The starting design was an antibody Fv modelled against the S4 domain protein of Staphylococcus aureus.

Target sequence: MRIWKIESATVSSLRLDVVIKEMIRKSRTIAKQLIEKKRVKVNHTIVDSADFQLQANDLISIQGFGRAHITDLGGKLKR

Starting design: VH: EVQLVQSGAEVKKPGESLKISCQAFGYTDTRIDLEWIRQMPGQGLEWIGLIDLYFGLANYNENFKGQATLSADKSSSTAYLQWSSLKASDTAMYFCARGISGDTPGTGLAYWGQGTMVTVSS VL: DVVMTQTPLSLPVTPGEPASISCTSGQSLLDSDGNTYLHWYLQKPGQSPKLLIYKNSNRASGVPDRFSGSGSGTDFTLKISRVEAEDVGVYFCSQGVSETTTFGQGTKLEIK

The predicted pose of the binder on its target:
């Protein structure tokens, strides 16, 4: 199981599909497909909306890949 | 060294379906993206799409949505291209290819299969 | 899709002389990561394409140093300092900055 942390950034909102894209290092299209196919959880709950707005301390899980913690608004992904 | 080996040439009639394969050999990263490109006789290169072998998900050229289907068998490191209802204009050499980095798209296609010639004639 | 335009489409060259091929894109190929996702390929007769230059100016493994790439933004050039007989074939540029890949039309290099 992989763990990611978002350390900092300057974004006013943090979309799930953008964060997933950075976590998996694939296209945004693939990230959106993962979300739409219910392979992504936020705080242990399946989220299937690509534009879901993330908040500090949210836990993102990707089935069979890893997890990310949002440590503050607008962080960088870090394992 | 990475090698991509494609299935053999196909001769088809209009309306038939196609399924061709591309198998990766060598040191295989489980996060490999494989891309499909076709080349009609005497013509340039057309990108068909990308299949991610890790997630089993695909990204398509809009022009080929509804015709092309990309799939993968992760256990054998094999990608498949399926084409429904072939037309004579689908006659082409079909290549699979992989980027320099198997897990980062858009980095330049460093490894190419030998090509699969598909001929569609009545 | 990002349109890629090559000039010239046909390039007859005398062996030992330089050659230059231009590629322009419909939008910038500079990514926010600082890399320029423009690539060059050579397809020799009867062969699969071979990567020559990736990310604008990096030579792929085994590519002779007579090949060089340059450019920025939307305008790119492949140069061959001294054309050799084995350089005959069709040269393609491509972009990898969008979610889809697009290729230029190709430039056929021939020996005069």
């Amino acid at each position: 199981m992989r763990i990611w942390k978002i350390e900092s950034a300057t974004v006013s909102s943090l979309r799930l599909d953008v964060v997933i894209k950075e976590m998996i290092r694939k296209s945004r299209t693939i990230a959106k497909q993962l979300i739409e196919k219910k392979r992504v959880k936020v705080n242990h709950t399946i989220v299937d909306s690509a534009d879901f707005q993330l908040q500090a301390n949210d836990l993102i899980s990707i089935q069979g890949f890893g997890r990310a913690h949002i440590t503050d608004l607008g962080g960088k992904l870090k394992r | 060294e990475v090698q991509l080996v494609q299935s053999g040439a196909e001769v088809k009639k209009p309306g038939e379906s196609l399924k061709i394969s591309c198998q990766a050999f060598g040191y295989t990263d489980t996060r490999i993206d494989l891309e499909w490109i076709r080349q009609m006789p005497g013509q340039g290169l057309e990108w068909i799409g990308l299949i991610d072998l890790y997630f089993g998900l695909a990204n398509y050229n809009e022009n080929f949505k509804g015709q092309a289907t990309l799939s993968a068998d992760k256990s054998s490191s094999t990608a498949y291209l399926q084409w429904s209802s072939l037309k004579a204009s689908d006659t082409a050499m079909y290549f699979c290819a992989r980027g320099i980095s198997g897990d980062t798209p858009g980095t330049g296609l460093a490894y190419w299969g030998q090509g699969t010639m598909v001929t569609v004639s009545s | 899709d990002v349109v890629m335009t090559q000039t010239p489409l046909s390039l007859p060259v005398t062996p030992g002389e330089p050659a230059s091929i231009s590629c322009t894109s419909g939008q910038s190929l500079l990514d926010s990561d600082g890399n320029t996702y423009l690539h060059w390929y050579l397809q020799k007769p009867g062969q699969s394409p071979k990567l020559l230059i990736y990310k604008n100016s990096n030579r792929a493994s085994g590519v002779p140093d007579r090949f060089s790439g340059s450019g920025s933004g939307t305008d790119f050039t492949l140069k061959i300092s001294r054309v050799e007989a084995e350089d005959v074939g069709v040269y393609f540029c491509s972009q990898g900055v969008s979610e889809t890949t697009t290729f230029g039309q190709g430039t056929k290099l021939e020996i005069k």

Every structure here was generated by a model, and every effect on binding was predicted from those interfaces, not measured. Residues are numbered sequentially along each chain, not by an antibody scheme.

The heavy chain made most of the contacts. In its CDR-H2 loop, F55 lay against target I24, L34 and F65, while L57 rested on the target helix that includes I30 and Q33. Heavy-chain D33 and D52 formed salt bridges with target K26, in the basic loop leading into that helix. Light-chain E99 met the start of the helix at target R28 and T29. Each mutant was compared with its parent, the best design up to that point.

## Mutant 1: heavy-chain 31

Heavy-chain R31->A shortened a CDR-H1 arginine that touched target F65, hydrogen-bonded to the I24 backbone and bonded through its own backbone to K26. It also lay near the like charges of target R2 and R79.

The calculation disfavored the substitution. Alanine only grazed K26 and the pose shifted, bringing heavy-chain F55 against target K26 and heavy-chain P105 against target S27. The lost contacts probably outweighed any relief from repulsion.

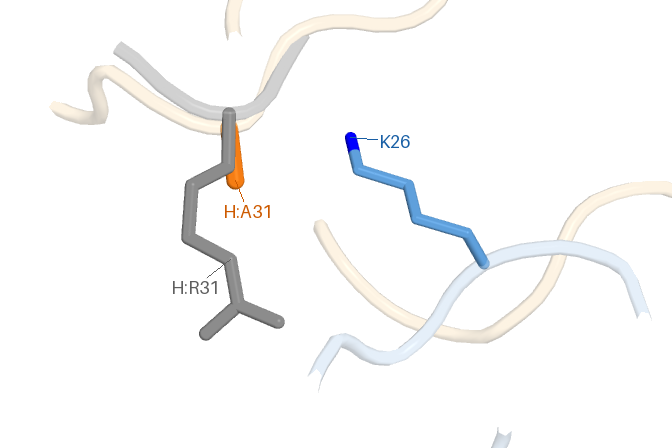
Heavy-chain R31->A beside target K26, with the old binder laid onto the new pose (old side chain gray, new one orange, target blue). Throughout, dashed lines are the polar contacts of just the one model drawn; some don't hold up in repeat predictions, and the text doesn't count them.

## Mutant 2: heavy-chain 33 and 103, light-chain 99

This mutant combined heavy-chain D33->S/D103->E with light-chain E99->D. D33 had formed a salt bridge with target K26, and D103 had only brushed target R25 and K26. E99 had leaned on target R28 and hydrogen-bonded to T29.

The combination was favored by the calculation and became the parent. Heavy-chain S33 gave up the salt bridge, but E103 bonded through its backbone to target K26. Light-chain D99 kept the hydrogen bonds and fitted against target S27, R28 and T29. Heavy-chain F55 also reached target K26, and heavy-chain T104 bonded to the target R25 backbone. A closer fit along this stretch may explain the gain, though no single substitution can be credited.

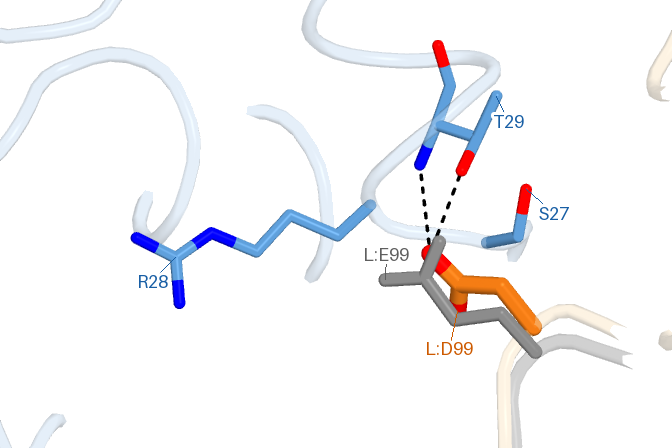
Light-chain E99->D with target S27, R28 and T29.

## Mutant 3: heavy-chain 57

Heavy-chain L57->M replaced the leucine lying across I30, Q33, L34 and K37 of the target helix.

Methionine was disfavored. It touched the same residues, and heavy-chain E103 gained contact with target R25, but the backbone of heavy-chain F55 lost its hydrogen bond to target R39. The longer, more flexible side chain may have seated CDR-H2 less precisely.

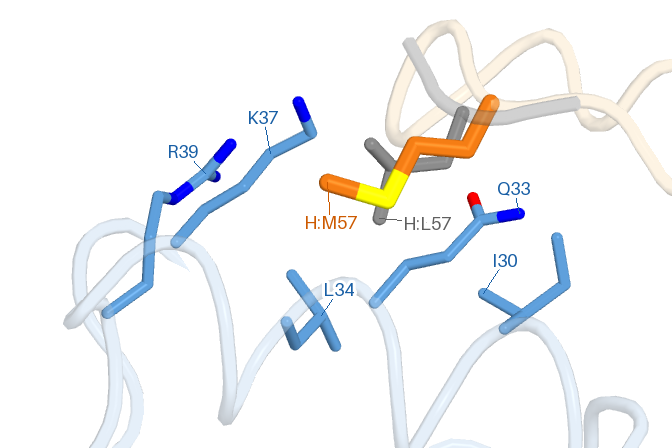
Heavy-chain L57->M with target I30, Q33, L34, K37 and R39.

## Mutant 4: heavy-chain 57 and 59, light-chain 99

Heavy-chain L57->F/N59->R came together with light-chain D99->P. L57 had covered the target helix, N59 in CDR-H2 had touched target T29, and D99 had lain along target S27 to T29, hydrogen-bonding to the threonine.

The calculation strongly disfavored this set, and no reliable pose emerged. Larger side chains could have crowded the helix, and proline lacks aspartate's hydrogen-bonding side chain, but these effects could not be separated.

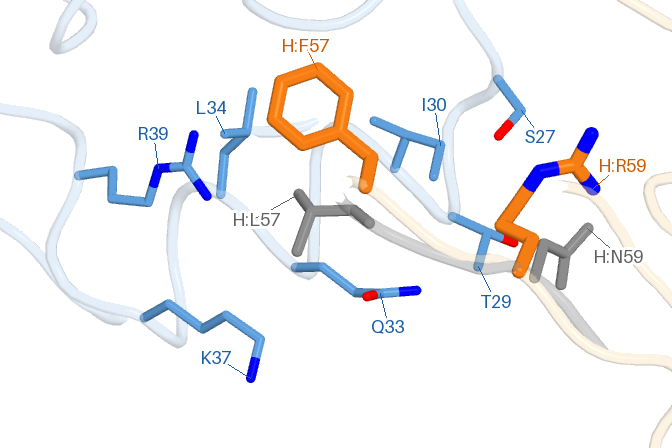
Heavy-chain L57->F/N59->R laid onto the parent's pose, near target T29, I30, Q33, L34 and K37.

## Mutant 5: heavy-chain 31

Heavy-chain R31->Y exchanged a positive charge for an aromatic ring. In this parent, the arginine sat near target R2 and bonded through its backbone to target K26.

Tyrosine was favored by the calculation and carried forward. It rested against target K26 and F65 and hydrogen-bonded to the I24 backbone. Like alanine, it removed the charge near R2, but it also filled the space, which probably made the difference.

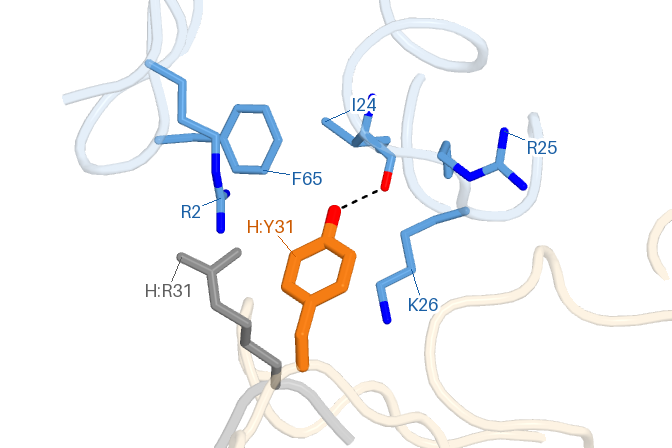
Heavy-chain R31->Y among target R2, I24, R25, K26 and F65.

## Mutant 6: heavy-chain 59

Heavy-chain N59->Y put a large ring where a small amide had touched target T29.

This mutant was heavily disfavored. Tyrosine reached target T29 and Q33, heavy-chain L50 and D52 met target I30, and heavy-chain P105 met target S27. However, heavy-chain A58 lost its backbone hydrogen bond to Q33, and light-chain D99 lost packing and a hydrogen bond at T29. The ring seemingly added contact at the expense of well-placed polar interactions.

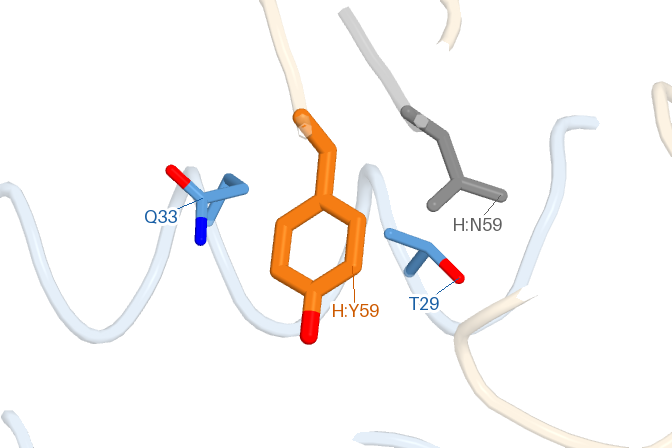
Heavy-chain N59->Y beside target T29 and Q33.

## Mutant 7: heavy-chain 55, light-chain 32 and 99

Heavy-chain F55->V was combined with light-chain S32->R/D99->E. F55 had nestled against target I24, L34 and F65, its backbone bonded to R39. S32, in CDR-L1, had no lasting target contact, while D99 hydrogen-bonded to target T29.

The calculation disfavored the combination by a wide margin and could not place the antibody with confidence. Shrinking F55 was a plausible cause, especially as light-chain E99 had been accommodated in the starting design, but any of the substitutions could have contributed.

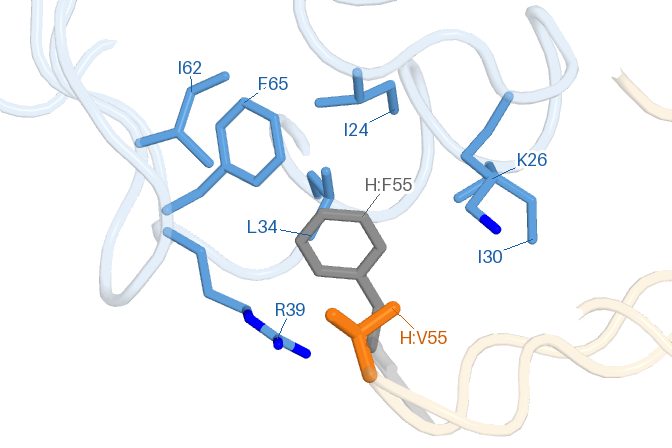
Heavy-chain F55->V laid onto the parent's pose, near target I24, L34, R39 and F65.

## Mutant 8: heavy-chain 55

Heavy-chain F55->D changed only the phenylalanine that faced target I24, L34 and F65, close to R39.

Aspartate was strongly disfavored, and the pose was left uncertain. Despite the basic residues nearby, the immediate surface was hydrophobic, and stripping water from a carboxylate to place it there would probably be costly.

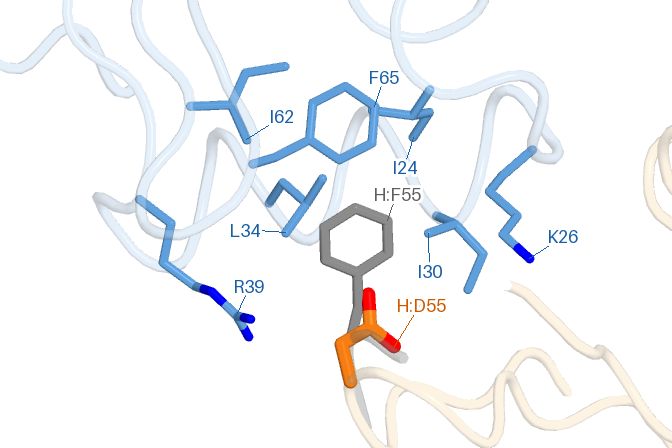
Heavy-chain F55->D laid onto the parent's pose, near target I24, K26, L34, R39 and F65.

## Mutant 9: heavy-chain 55

Heavy-chain F55->H kept an aromatic ring at the position touching target I24, L34 and F65.

The calculation sharply disfavored histidine and gave no dependable pose. Its ring is smaller and more polar than phenylalanine's, so aromatic character alone was apparently not enough.

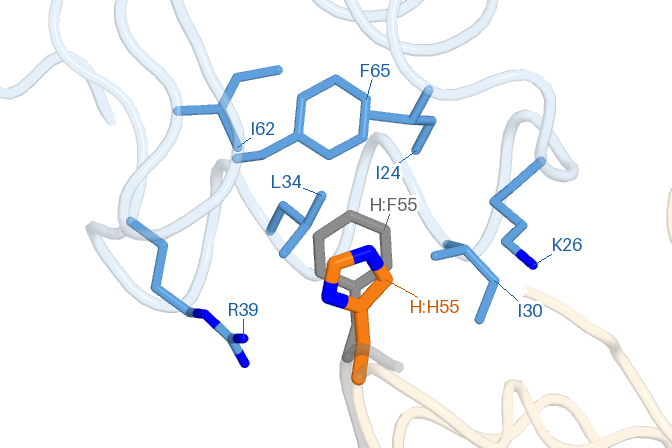
Heavy-chain F55->H laid onto the parent's pose, near target I24, L34, I62 and F65.

## Mutant 10: heavy-chain 56

Heavy-chain G56->L added a side chain between F55 and L57 in CDR-H2, where glycine had made no consistent contact with the target.

The calculation favored leucine, and this mutant became the parent. L56 made no consistent target contact either, so the contacts did not explain the gain. One possibility is that replacing flexible glycine steadied the loop that presented its neighbors.

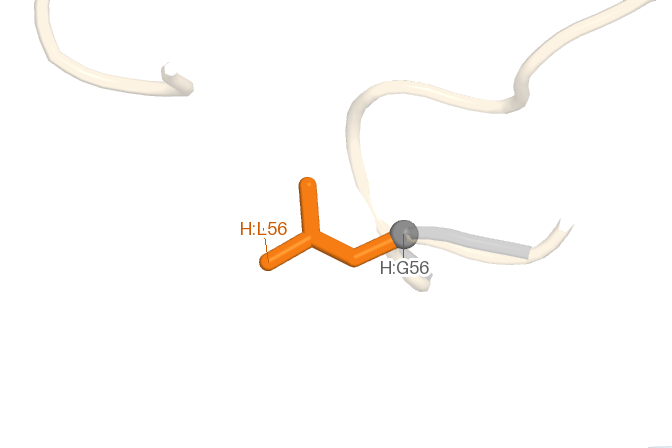
Heavy-chain G56->L, with no target residue near enough to be drawn.

## Mutant 11: heavy-chain 52

Heavy-chain D52->N swapped an acid for an amide of similar shape. This CDR-H2 aspartate had lain against target K26 in a salt bridge.

The substitution was heavily disfavored, with no trustworthy pose. Because the size hardly changed, the lost charge was the likely cause, perhaps the more so because heavy-chain D33, the lysine's other original acidic partner, was already gone.

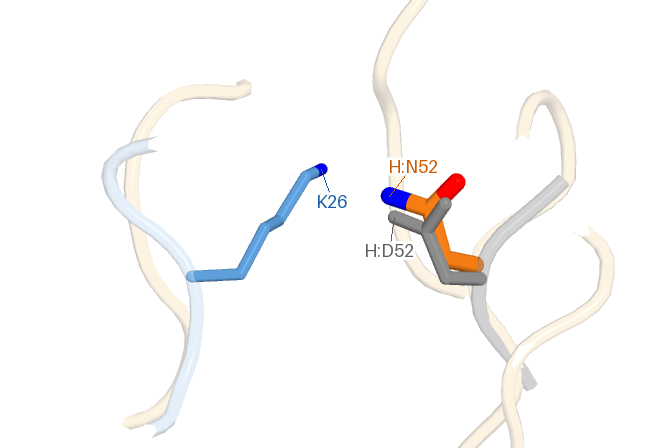
Heavy-chain D52->N laid onto the parent's pose, beside target K26.

## Mutant 12: heavy-chain 55

Heavy-chain F55->L put an aliphatic hydrophobic side chain in place of the ring contacting target I24, L34 and F65.

Leucine was strongly disfavored by the calculation, and its placement remained uncertain. Taken with histidine and aspartate, it suggested that this patch needed a broad, flat side chain that was also nonpolar.

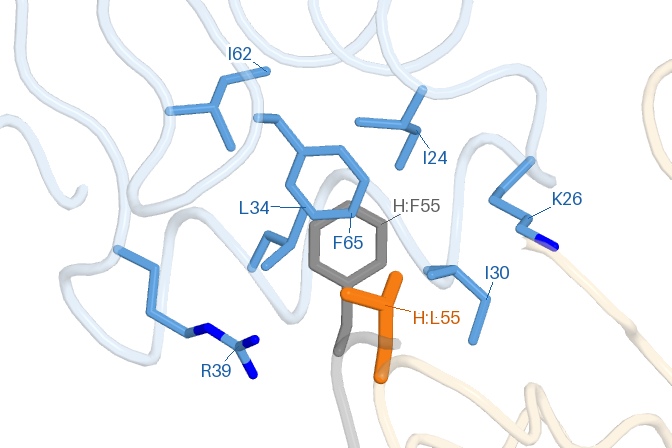
Heavy-chain F55->L with target I24, I30, L34, I62 and F65.

## Mutant 13: heavy-chain 54

Heavy-chain Y54->K replaced a CDR-H2 tyrosine that leaned on target F65 and hydrogen-bonded to the G64 backbone.

The calculation disfavored this by a large margin. Lysine only skimmed G64 and F65, preserving neither interaction. Its positive charge may also have been unwelcome near target R2.

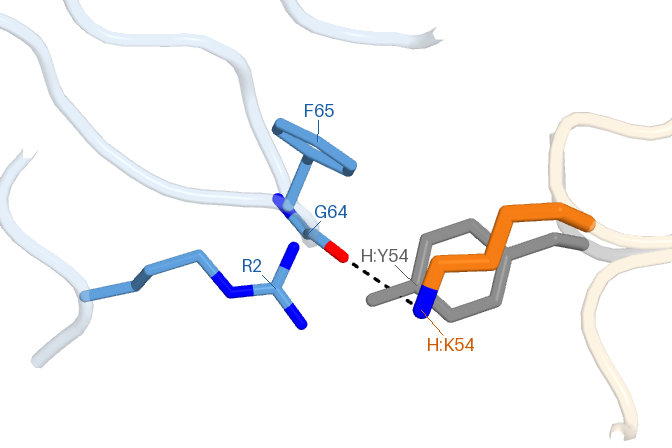
Heavy-chain Y54->K with target R2, G64 and F65.

## Mutant 14: heavy-chain 59

Heavy-chain N59->T exchanged the amide touching target T29 for a branched side chain with a hydroxyl.

The calculation was essentially indifferent, so the parent was kept. Threonine maintained the T29 contact. Compact polar residues seemed to fit here without the disruption that tyrosine had brought.

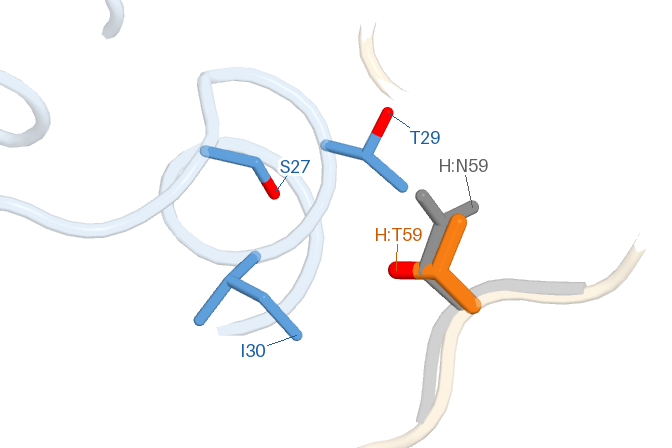
Heavy-chain N59->T with target S27, T29 and I30.

## Mutant 15: heavy-chain 57

Heavy-chain L57->S placed a small polar residue where leucine had spanned target I30, Q33, L34 and K37.

Serine was strongly disfavored, and no clear pose was found. It was probably too short and polar to cover a helix face made of hydrophobic residues and the carbon stems of glutamine and lysine.

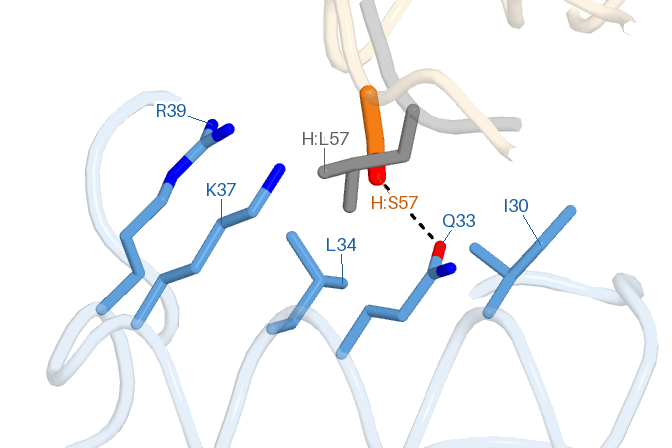
Heavy-chain L57->S laid onto the parent's pose, near target I30, Q33, L34 and K37.

## Mutant 16: heavy-chain 57

Heavy-chain L57->V kept a branched hydrophobic residue at the contact with target I30, Q33, L34 and K37.

The calculation disfavored valine, though less than serine. It no longer reached L34, and heavy-chain E103 lost the salt bridge it made with target R25 in the parent. With methionine also disfavored, leucine's length and shape both appeared to matter.

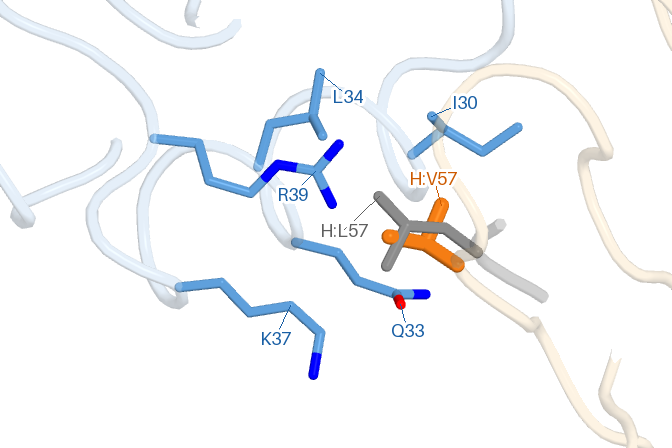
Heavy-chain L57->V with target I30, Q33, L34, K37 and R39.

## Mutant 17: light-chain 99

Light-chain D99->Q lengthened and neutralized the CDR-L3 residue that touched target S27 and hydrogen-bonded to the backbone and side chain of T29.

Glutamine was disfavored by the calculation. It retained only the S27 contact, and the salt bridge between heavy-chain E103 and target R25 disappeared. A short carboxylate probably suited this spot because the first turn of a helix exposes backbone NH groups.

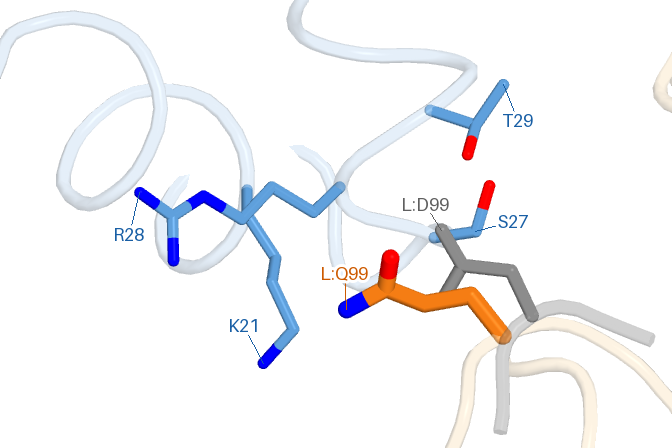
Light-chain D99->Q with target K21, S27, R28 and T29.

## The resulting design and the target's preferences

The best design was mutant 10, carrying heavy-chain R31->Y/D33->S/G56->L/D103->E and light-chain E99->D. The calculation strongly favored it over the starting design, and its interface was predicted with confidence.

Final design: VH: EVQLVQSGAEVKKPGESLKISCQAFGYTDTYISLEWIRQMPGQGLEWIGLIDLYFLLANYNENFKGQATLSADKSSSTAYLQWSSLKASDTAMYFCARGISGETPGTGLAYWGQGTMVTVSS VL: DVVMTQTPLSLPVTPGEPASISCTSGQSLLDSDGNTYLHWYLQKPGQSPKLLIYKNSNRASGVPDRFSGSGSGTDFTLKISRVEAEDVGVYFCSQGVSDTTTFGQGTKLEIK

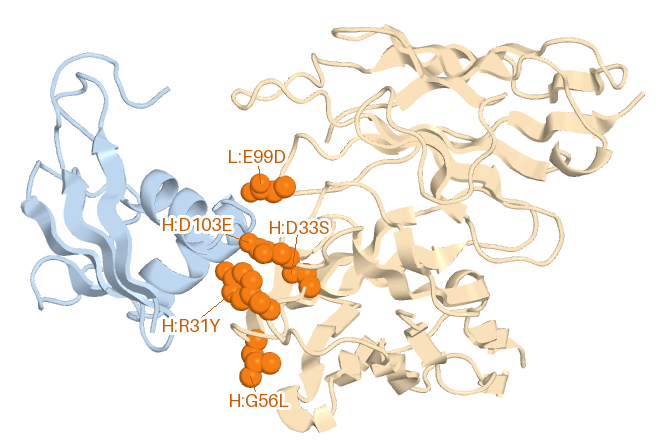
The whole final complex, with the target pale blue, the binder pale orange and side chains that differ from the start as orange spheres.

The predictions favored a hydrophobic center built on heavy-chain CDR-H2: phenylalanine at 55 against target I24, L34 and F65, and leucine at 57 along the helix. Tyrosines at heavy-chain 31 and 54 flanked target F65, each adding a hydrogen bond to the target backbone. Leucine was preferred to glycine at heavy-chain 56, possibly for an indirect reason.

Around that center, the predictions favored acidic residues: aspartate at heavy-chain 52 for target K26, and at light-chain 99 for target T29. Heavy-chain E103 paired with target R25, although its contribution was never isolated. Heavy-chain 59 was best kept compact and polar, as asparagine or threonine.

By these calculations, the changes to avoid were smaller or polar side chains at heavy-chain 55 and 57, alanine at 31, lysine at 54, bulk at 59, and loss of the negative charge at heavy-chain 52 or light-chain 99.